Substitutions in a minibinder directed at a bacterial thioredoxin

The target was a bacterial thiol reductase thioredoxin, from a family of proteins that reduce disulfide bonds. Its binding site comprised the stretch from W35 to A42, residues D62 to R64, G69 and R70, and the loop segments V74 to W77 and R94 to Q96.

Target sequence: MTPPTPLPPYSPETLGRAEADALPGPTVLEFGANWCSICQGATPAIAEALAGKALRHLRIEDGRGRPLGRAYGVKLWPTLVMLQDGREVARVVRPQGPQDVTTALATLTG

The starting design was a 93-residue minibinder that contacted the site mainly through helices 2 and 3.

Starting sequence: SLSLSKLSADEIADLIVSAIEEVADEEGLSESIKKRARKDRKSFKELLEKLDEPTLEDAEEEVREHLKFYGYSDKIIKKAIRAFRRKVRKKLN

Predicted starting complex, target first:
């Protein structure tokens, strides 16, 4: 049994929308802020749902002046945008438990 | 949809907190709902600041999703949205 890997903090975006559209395979873009209480509270559920999954998980700072969150129309934190070969196939806003995330993950493997 | 561009994000965040506090008092809810709203005021403000022209619907979504995340009923959420809508319209009048 492998212990769950802690999720990294949100960090500044390292890619733009065009680069995100070109990402191969399954990707979860998670938008939020390190100081956001709801983001902090949702992190265990997100970590549990994504543990051991073969996908790219990027945790991206969002806010005023952050173009990637704006490009995906993010209005609430945390928001998980699920991409298959760069195409959005699902999103989860403020997951309340790991099931909310795992249900949406099924769209990536279907 | 009603534009809130005449209000600052600080003013809108204050109205969100005030609406939740009002419903908490009316429904006899614990102090925790008020504390959570006050603690999350910064996120209400910063999420609204991302928008070039925030609308009433944008701010109502903040209220709805905040209370939903903490497990409050549809009844409480609807009352808070109604209180918020009333406070916004009074402020703009």

All structures, and all gains, losses and ties in binding, were computational estimates rather than measurements. Each variant was built from and compared with the best design so far, termed the template. Substitutions always refer to the binder.

1. In L47I/D52E/E61V/E62Q, the original L47 had packed against target L76 and W77, D52 had formed a salt bridge with target R70, and both helix 3 glutamates had only grazed the target. The model expected binding to fall. I47 contacted target K75 and W77, E52 kept the salt bridge, V61 made no stable contact, and Q62 hydrogen-bonded to the backbone of target K75. Lost packing against target L76 may have mattered, but no substitution was isolated.

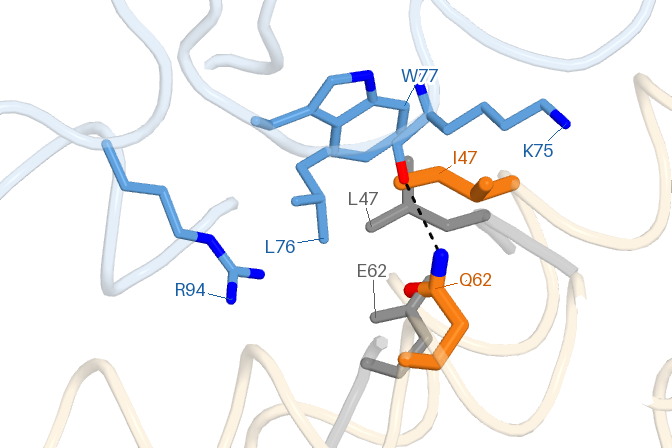
L47I and E62Q near target K75, L76, W77 and R94, with old side chains gray, new ones orange and target residues blue. The close-ups each come from a single predicted structure, whose polar contacts are dashed; the text counts only contacts that most of the models share.

2. L47S on its own replaced the helix 2 leucine lying against target L76 and W77. Predicted binding went down sharply. No reliable pose was obtained, probably because a small polar serine could not cover this hydrophobic patch.

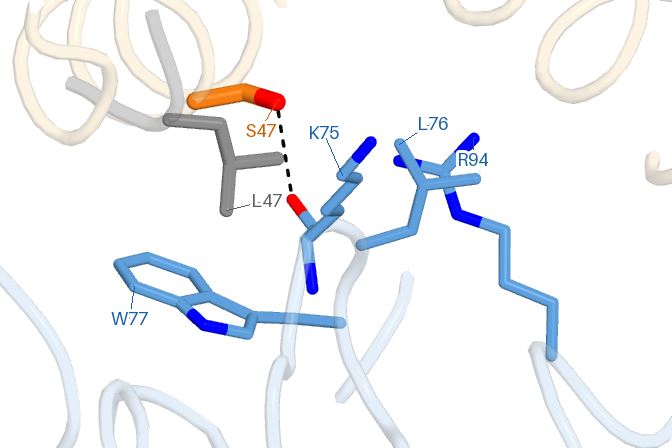
L47S with target K75, L76, W77 and R94.

3. E65I altered a helix 3 glutamate that rested on target L76 and R94. As a result, computed affinity decreased greatly. I65 touched the same two residues, and binder D40 and E62 gained polar contacts, so the contacts did not explain the loss. A bulky, β-branched side chain may have fitted this helical position poorly.

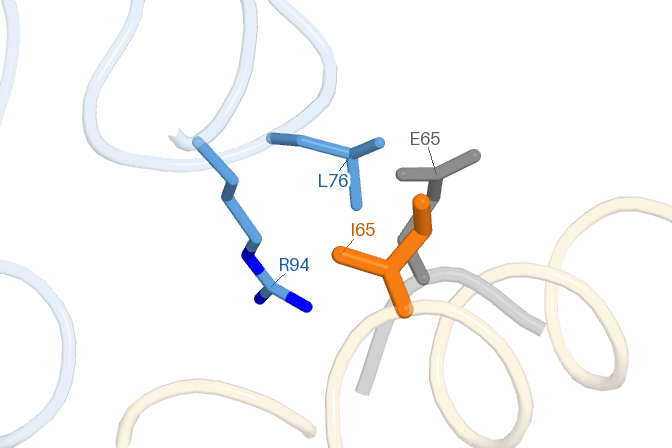
E65I with target L76 and R94.

4. K68Q changed a helix 3 residue whose backbone hydrogen-bonded to target Q96. It left the modelled hold on the target looser. That bond survived and binder D40 and F69 gained packing, leaving the decline without an evident cause.

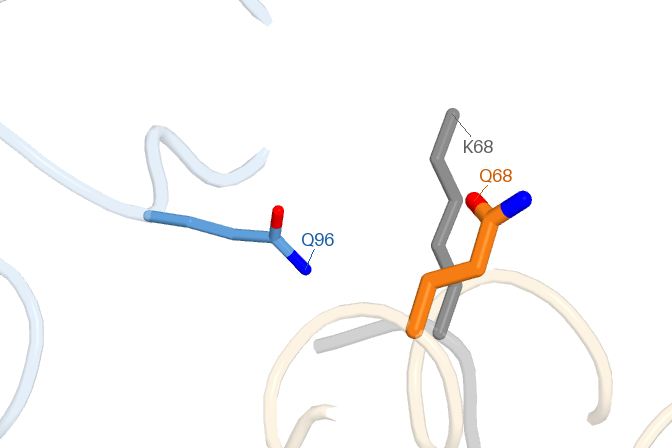
K68Q with target Q96.

5. E49R reversed the charge of a helix 2 residue that had scarcely reached target R64. The variant was predicted to outperform the template, and replaced it. R49 packed against target R64 despite their like charges, and binder D40 settled against target I38. Arginines can stack through their flat guanidinium groups, which may have outweighed the repulsion.

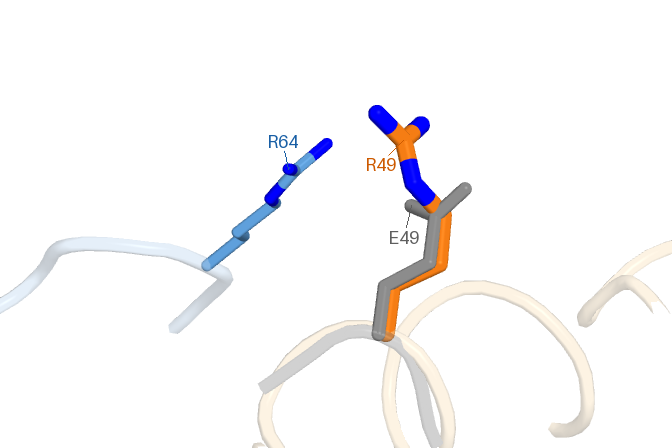
E49R with target R64.

6. R49K/D52T/H66R/K68N changed the binder's partners for target R64, R70 and Q96, together with H66, which brushed target I38 and R94. Under these substitutions, predicted affinity dropped steeply. The complex could not be modelled with confidence. Threonine could not have kept the salt bridge, and R66 may have been repelled by target R94, but the individual effects were unresolved.

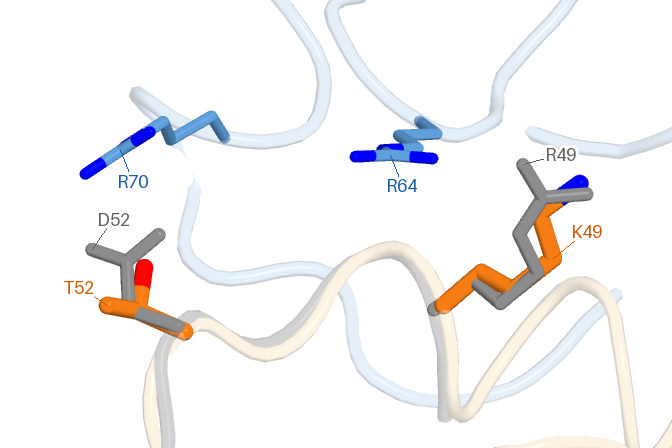
R49K and D52T, laid onto the template's pose, with target R64 and R70.

7. K42R/K50A/E57D/E65A involved K42, which lay on target W35; E57, which had no stable contact; and E65, which lay on target L76. K50 had packed against target D62 and G63, forming a salt bridge with the former and a hydrogen bond to the backbone of target V74. The model expected binding to hold, and the template was retained. R42 stayed on target W35, D57 remained free, A65 touched target L76 and R94, and A50 kept only target G63. Binder D52 lost its salt bridge, while binder S43 and L51 gained packing, so opposing effects may have cancelled.

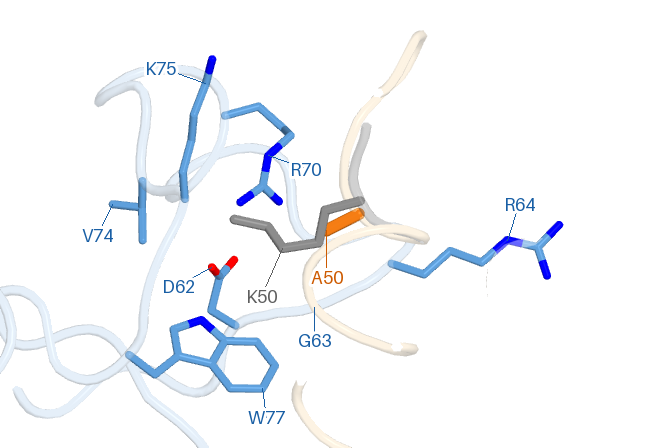
The K50A substitution of this variant with target D62, G63, R70, V74 and nearby residues.

8. K42R alone exchanged the helix 2 lysine on target W35. Predicted binding stayed put, and the template was unchanged. Arginine made the same contact, suggesting that either long cationic side chain could lie against the indole ring.

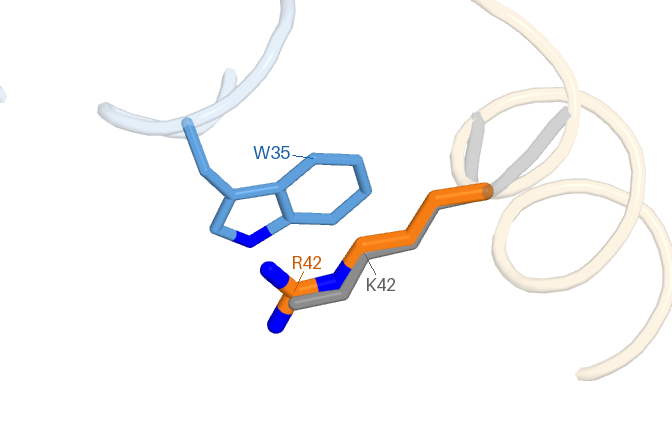
K42R with target W35.

9. K50A alone truncated the helix 2 lysine that engaged target D62, G63 and V74. Computed affinity decreased. A50 touched only target G63, and the salt bridge from binder D52 to target R70 disappeared again. These lost polar bonds were the likely cause. Since K42R alone was neutral, E57D, E65A or the combination had presumably compensated in variant 7.

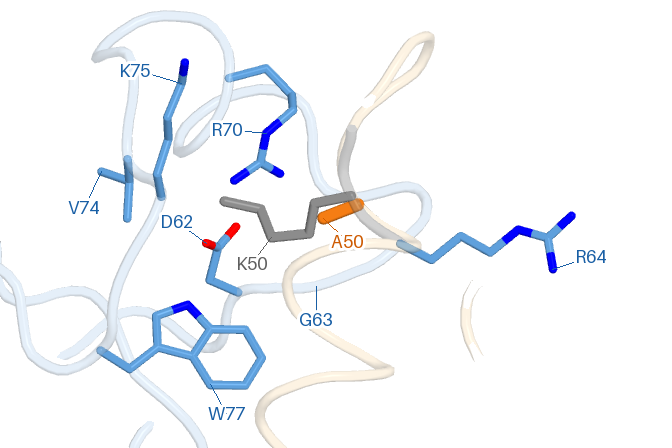
K50A alone with target D62, G63, R70, V74 and nearby residues.

10. H66M replaced the helix 3 histidine in marginal contact with target I38 and R94. It left the modelled hold on the target about as it was, and was not adopted. Methionine touched both just as lightly, apparently gaining little from its hydrophobicity.

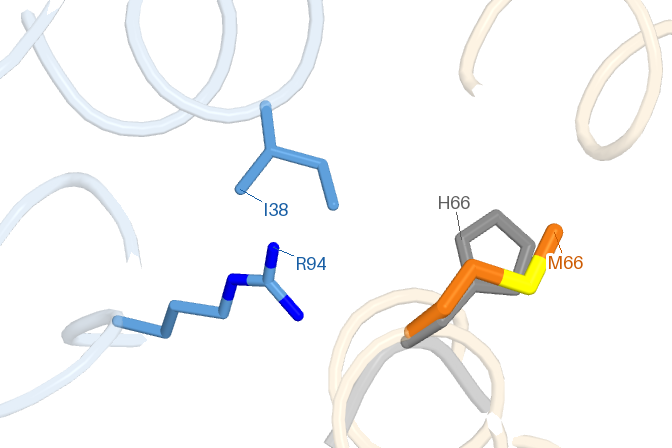
H66M with target I38 and R94.

11. F69W enlarged a helix 3 ring that packed against target I38, A42 and R94. The variant outperformed the template in the prediction and was carried forward. W69 kept those contacts and also packed against target G41, P95 and Q96. The broader indole probably filled the space between the target's helix and loop more completely.

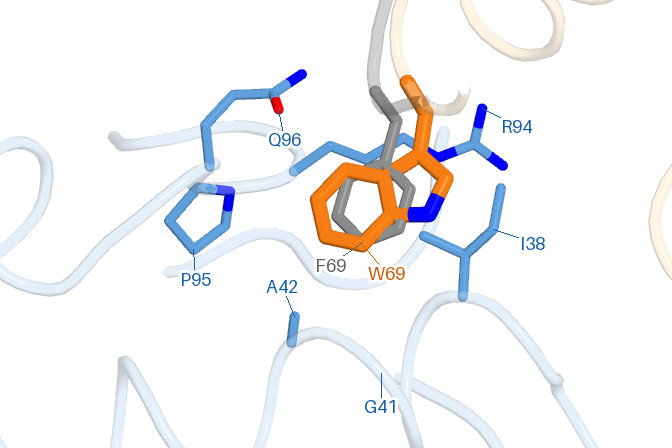
F69W with target I38, G41, A42, R94, P95 and Q96.

12. K42R revisited the lysine on target W35, now in the W69 template. Predicted affinity held steady, and the template stood. R42 preserved the packing, and a new backbone hydrogen bond between binder K50 and target R70 brought no evident benefit.

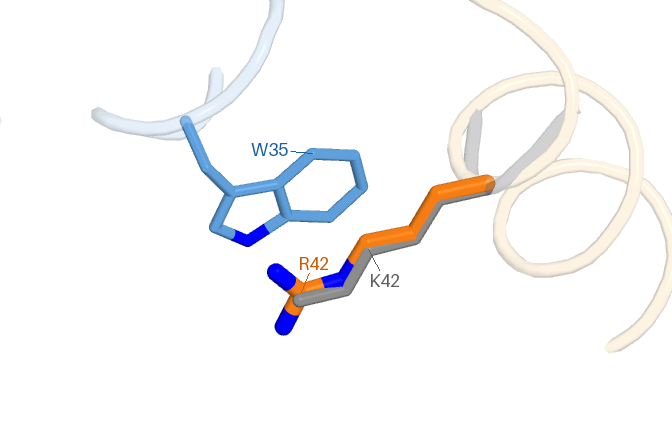
K42R in the W69 template, with target W35.

13. D40R altered a helix 2 aspartate that lightly touched target S37 and I38. The model expected binding to fall heavily. No dependable pose emerged. The long, oppositely charged arginine may have crowded the target's helix or disturbed the binder's own lysine- and arginine-rich helix.

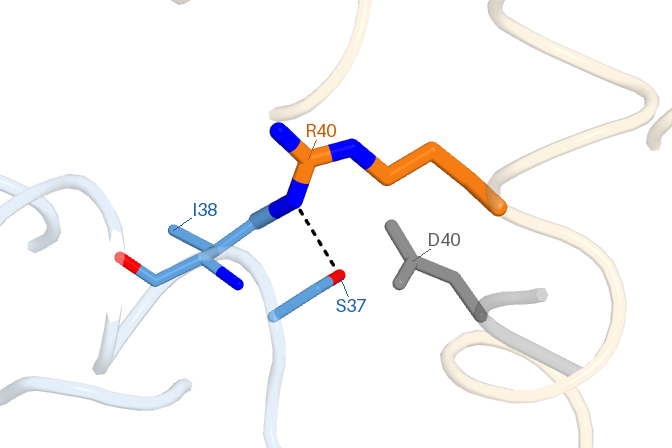
D40R with target S37 and I38.

14. K42R/E57D/E61L/H66N changed the lysine on target W35, the noncontacting E57, and two helix 3 residues with faint contacts, E61 to target L76 and H66 to target I38 and R94. Predicted binding went up, and this variant became the template. L61 packed against target K75 and L76, while the other three positions behaved as before. That added nonpolar contact was a plausible contributor, although no variant isolated it.

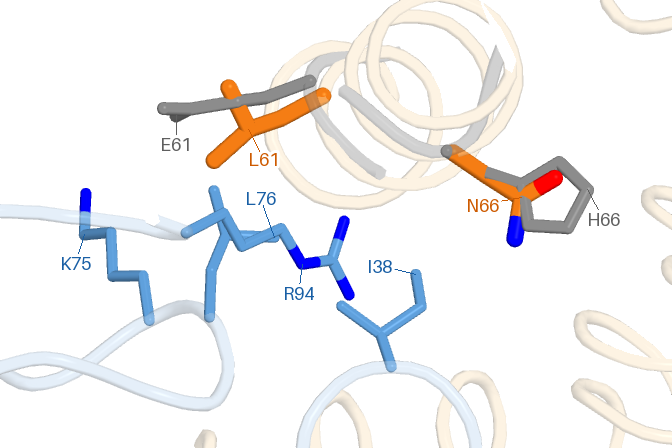
E61L and H66N with target I38, K75, L76 and R94.

15. L61R replaced the leucine lying on target K75 and L76. Computed affinity held, so leucine was kept. R61 packed against both residues despite the nearby positive charge of target K75. Its aliphatic stem probably stood in for leucine.

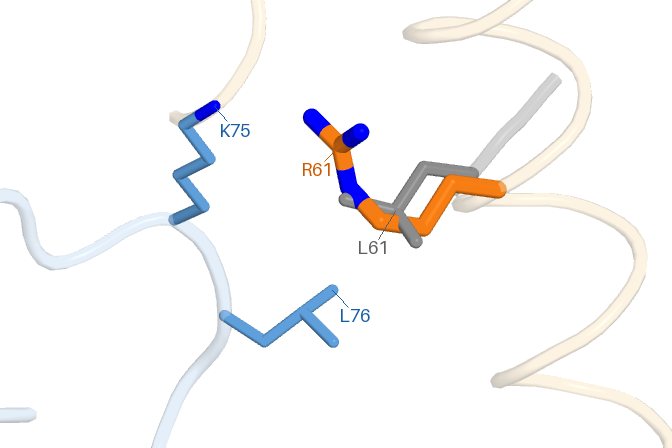
L61R with target K75 and L76.

16. N66Q added one methylene to the asparagine that skimmed target I38 and R94. It left the predicted hold on the target looser than that of the template. Q66 made the same faint contacts, which offered no explanation for the difference.

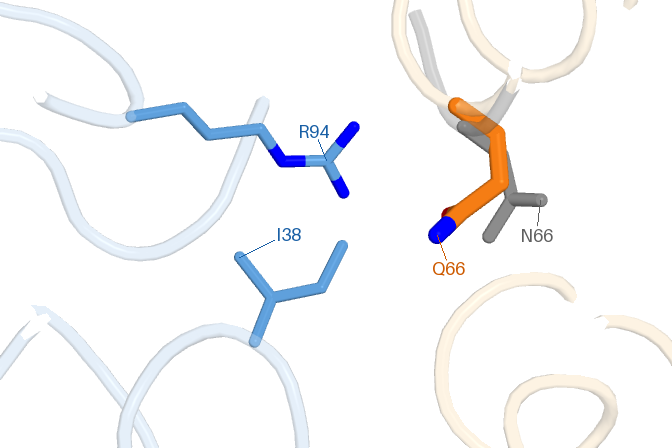
N66Q with target I38 and R94.

The best design overall was variant 14, which carried K42R/E49R/E57D/E61L/H66N/F69W. It had a confidently modelled interface and was predicted to bind far better than the starting design.

Final sequence: SLSLSKLSADEIADLIVSAIEEVADEEGLSESIKKRARKDRRSFKELLRKLDEPTLDDAELEVRENLKWYGYSDKIIKKAIRAFRRKVRKKLN

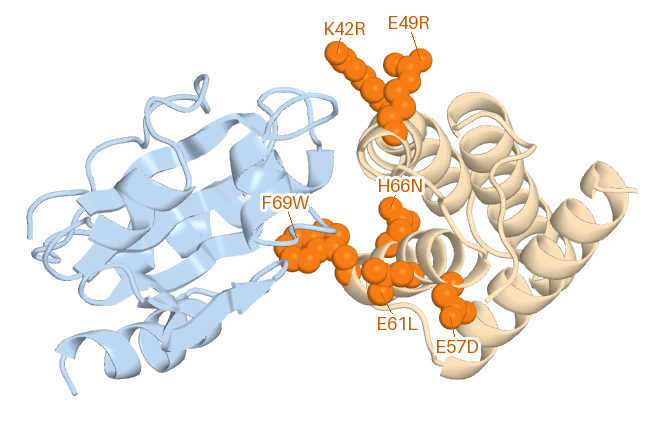
The final complex, with the target pale blue, the binder pale orange and side chains differing from the start as orange spheres.

The predictions favored leucine at binder position 47, against target L76 and W77, and tryptophan at 69, spanning target I38 to A42 and R94 to Q96. They also favored lysine at binder position 50, paired with target D62 and V74, and arginine at 49, against target R64. Binder D52 supplied a salt bridge to target R70, although it was never varied alone. Lysine or arginine served at binder position 42, on target W35, and leucine or arginine at 61, on target K75 and L76. Binder K39, E46, E65 and Y70 completed the interface.

The binder substitutions most clearly disfavored were serine at 47, isoleucine at 65 and arginine at 40, followed by alanine alone at 50, glutamine at 68 and glutamine in place of asparagine at 66. Overall, the predictions favored broader packing with the polar bonds preserved, and indicated that even lightly contacting positions could be sensitive to side-chain choice.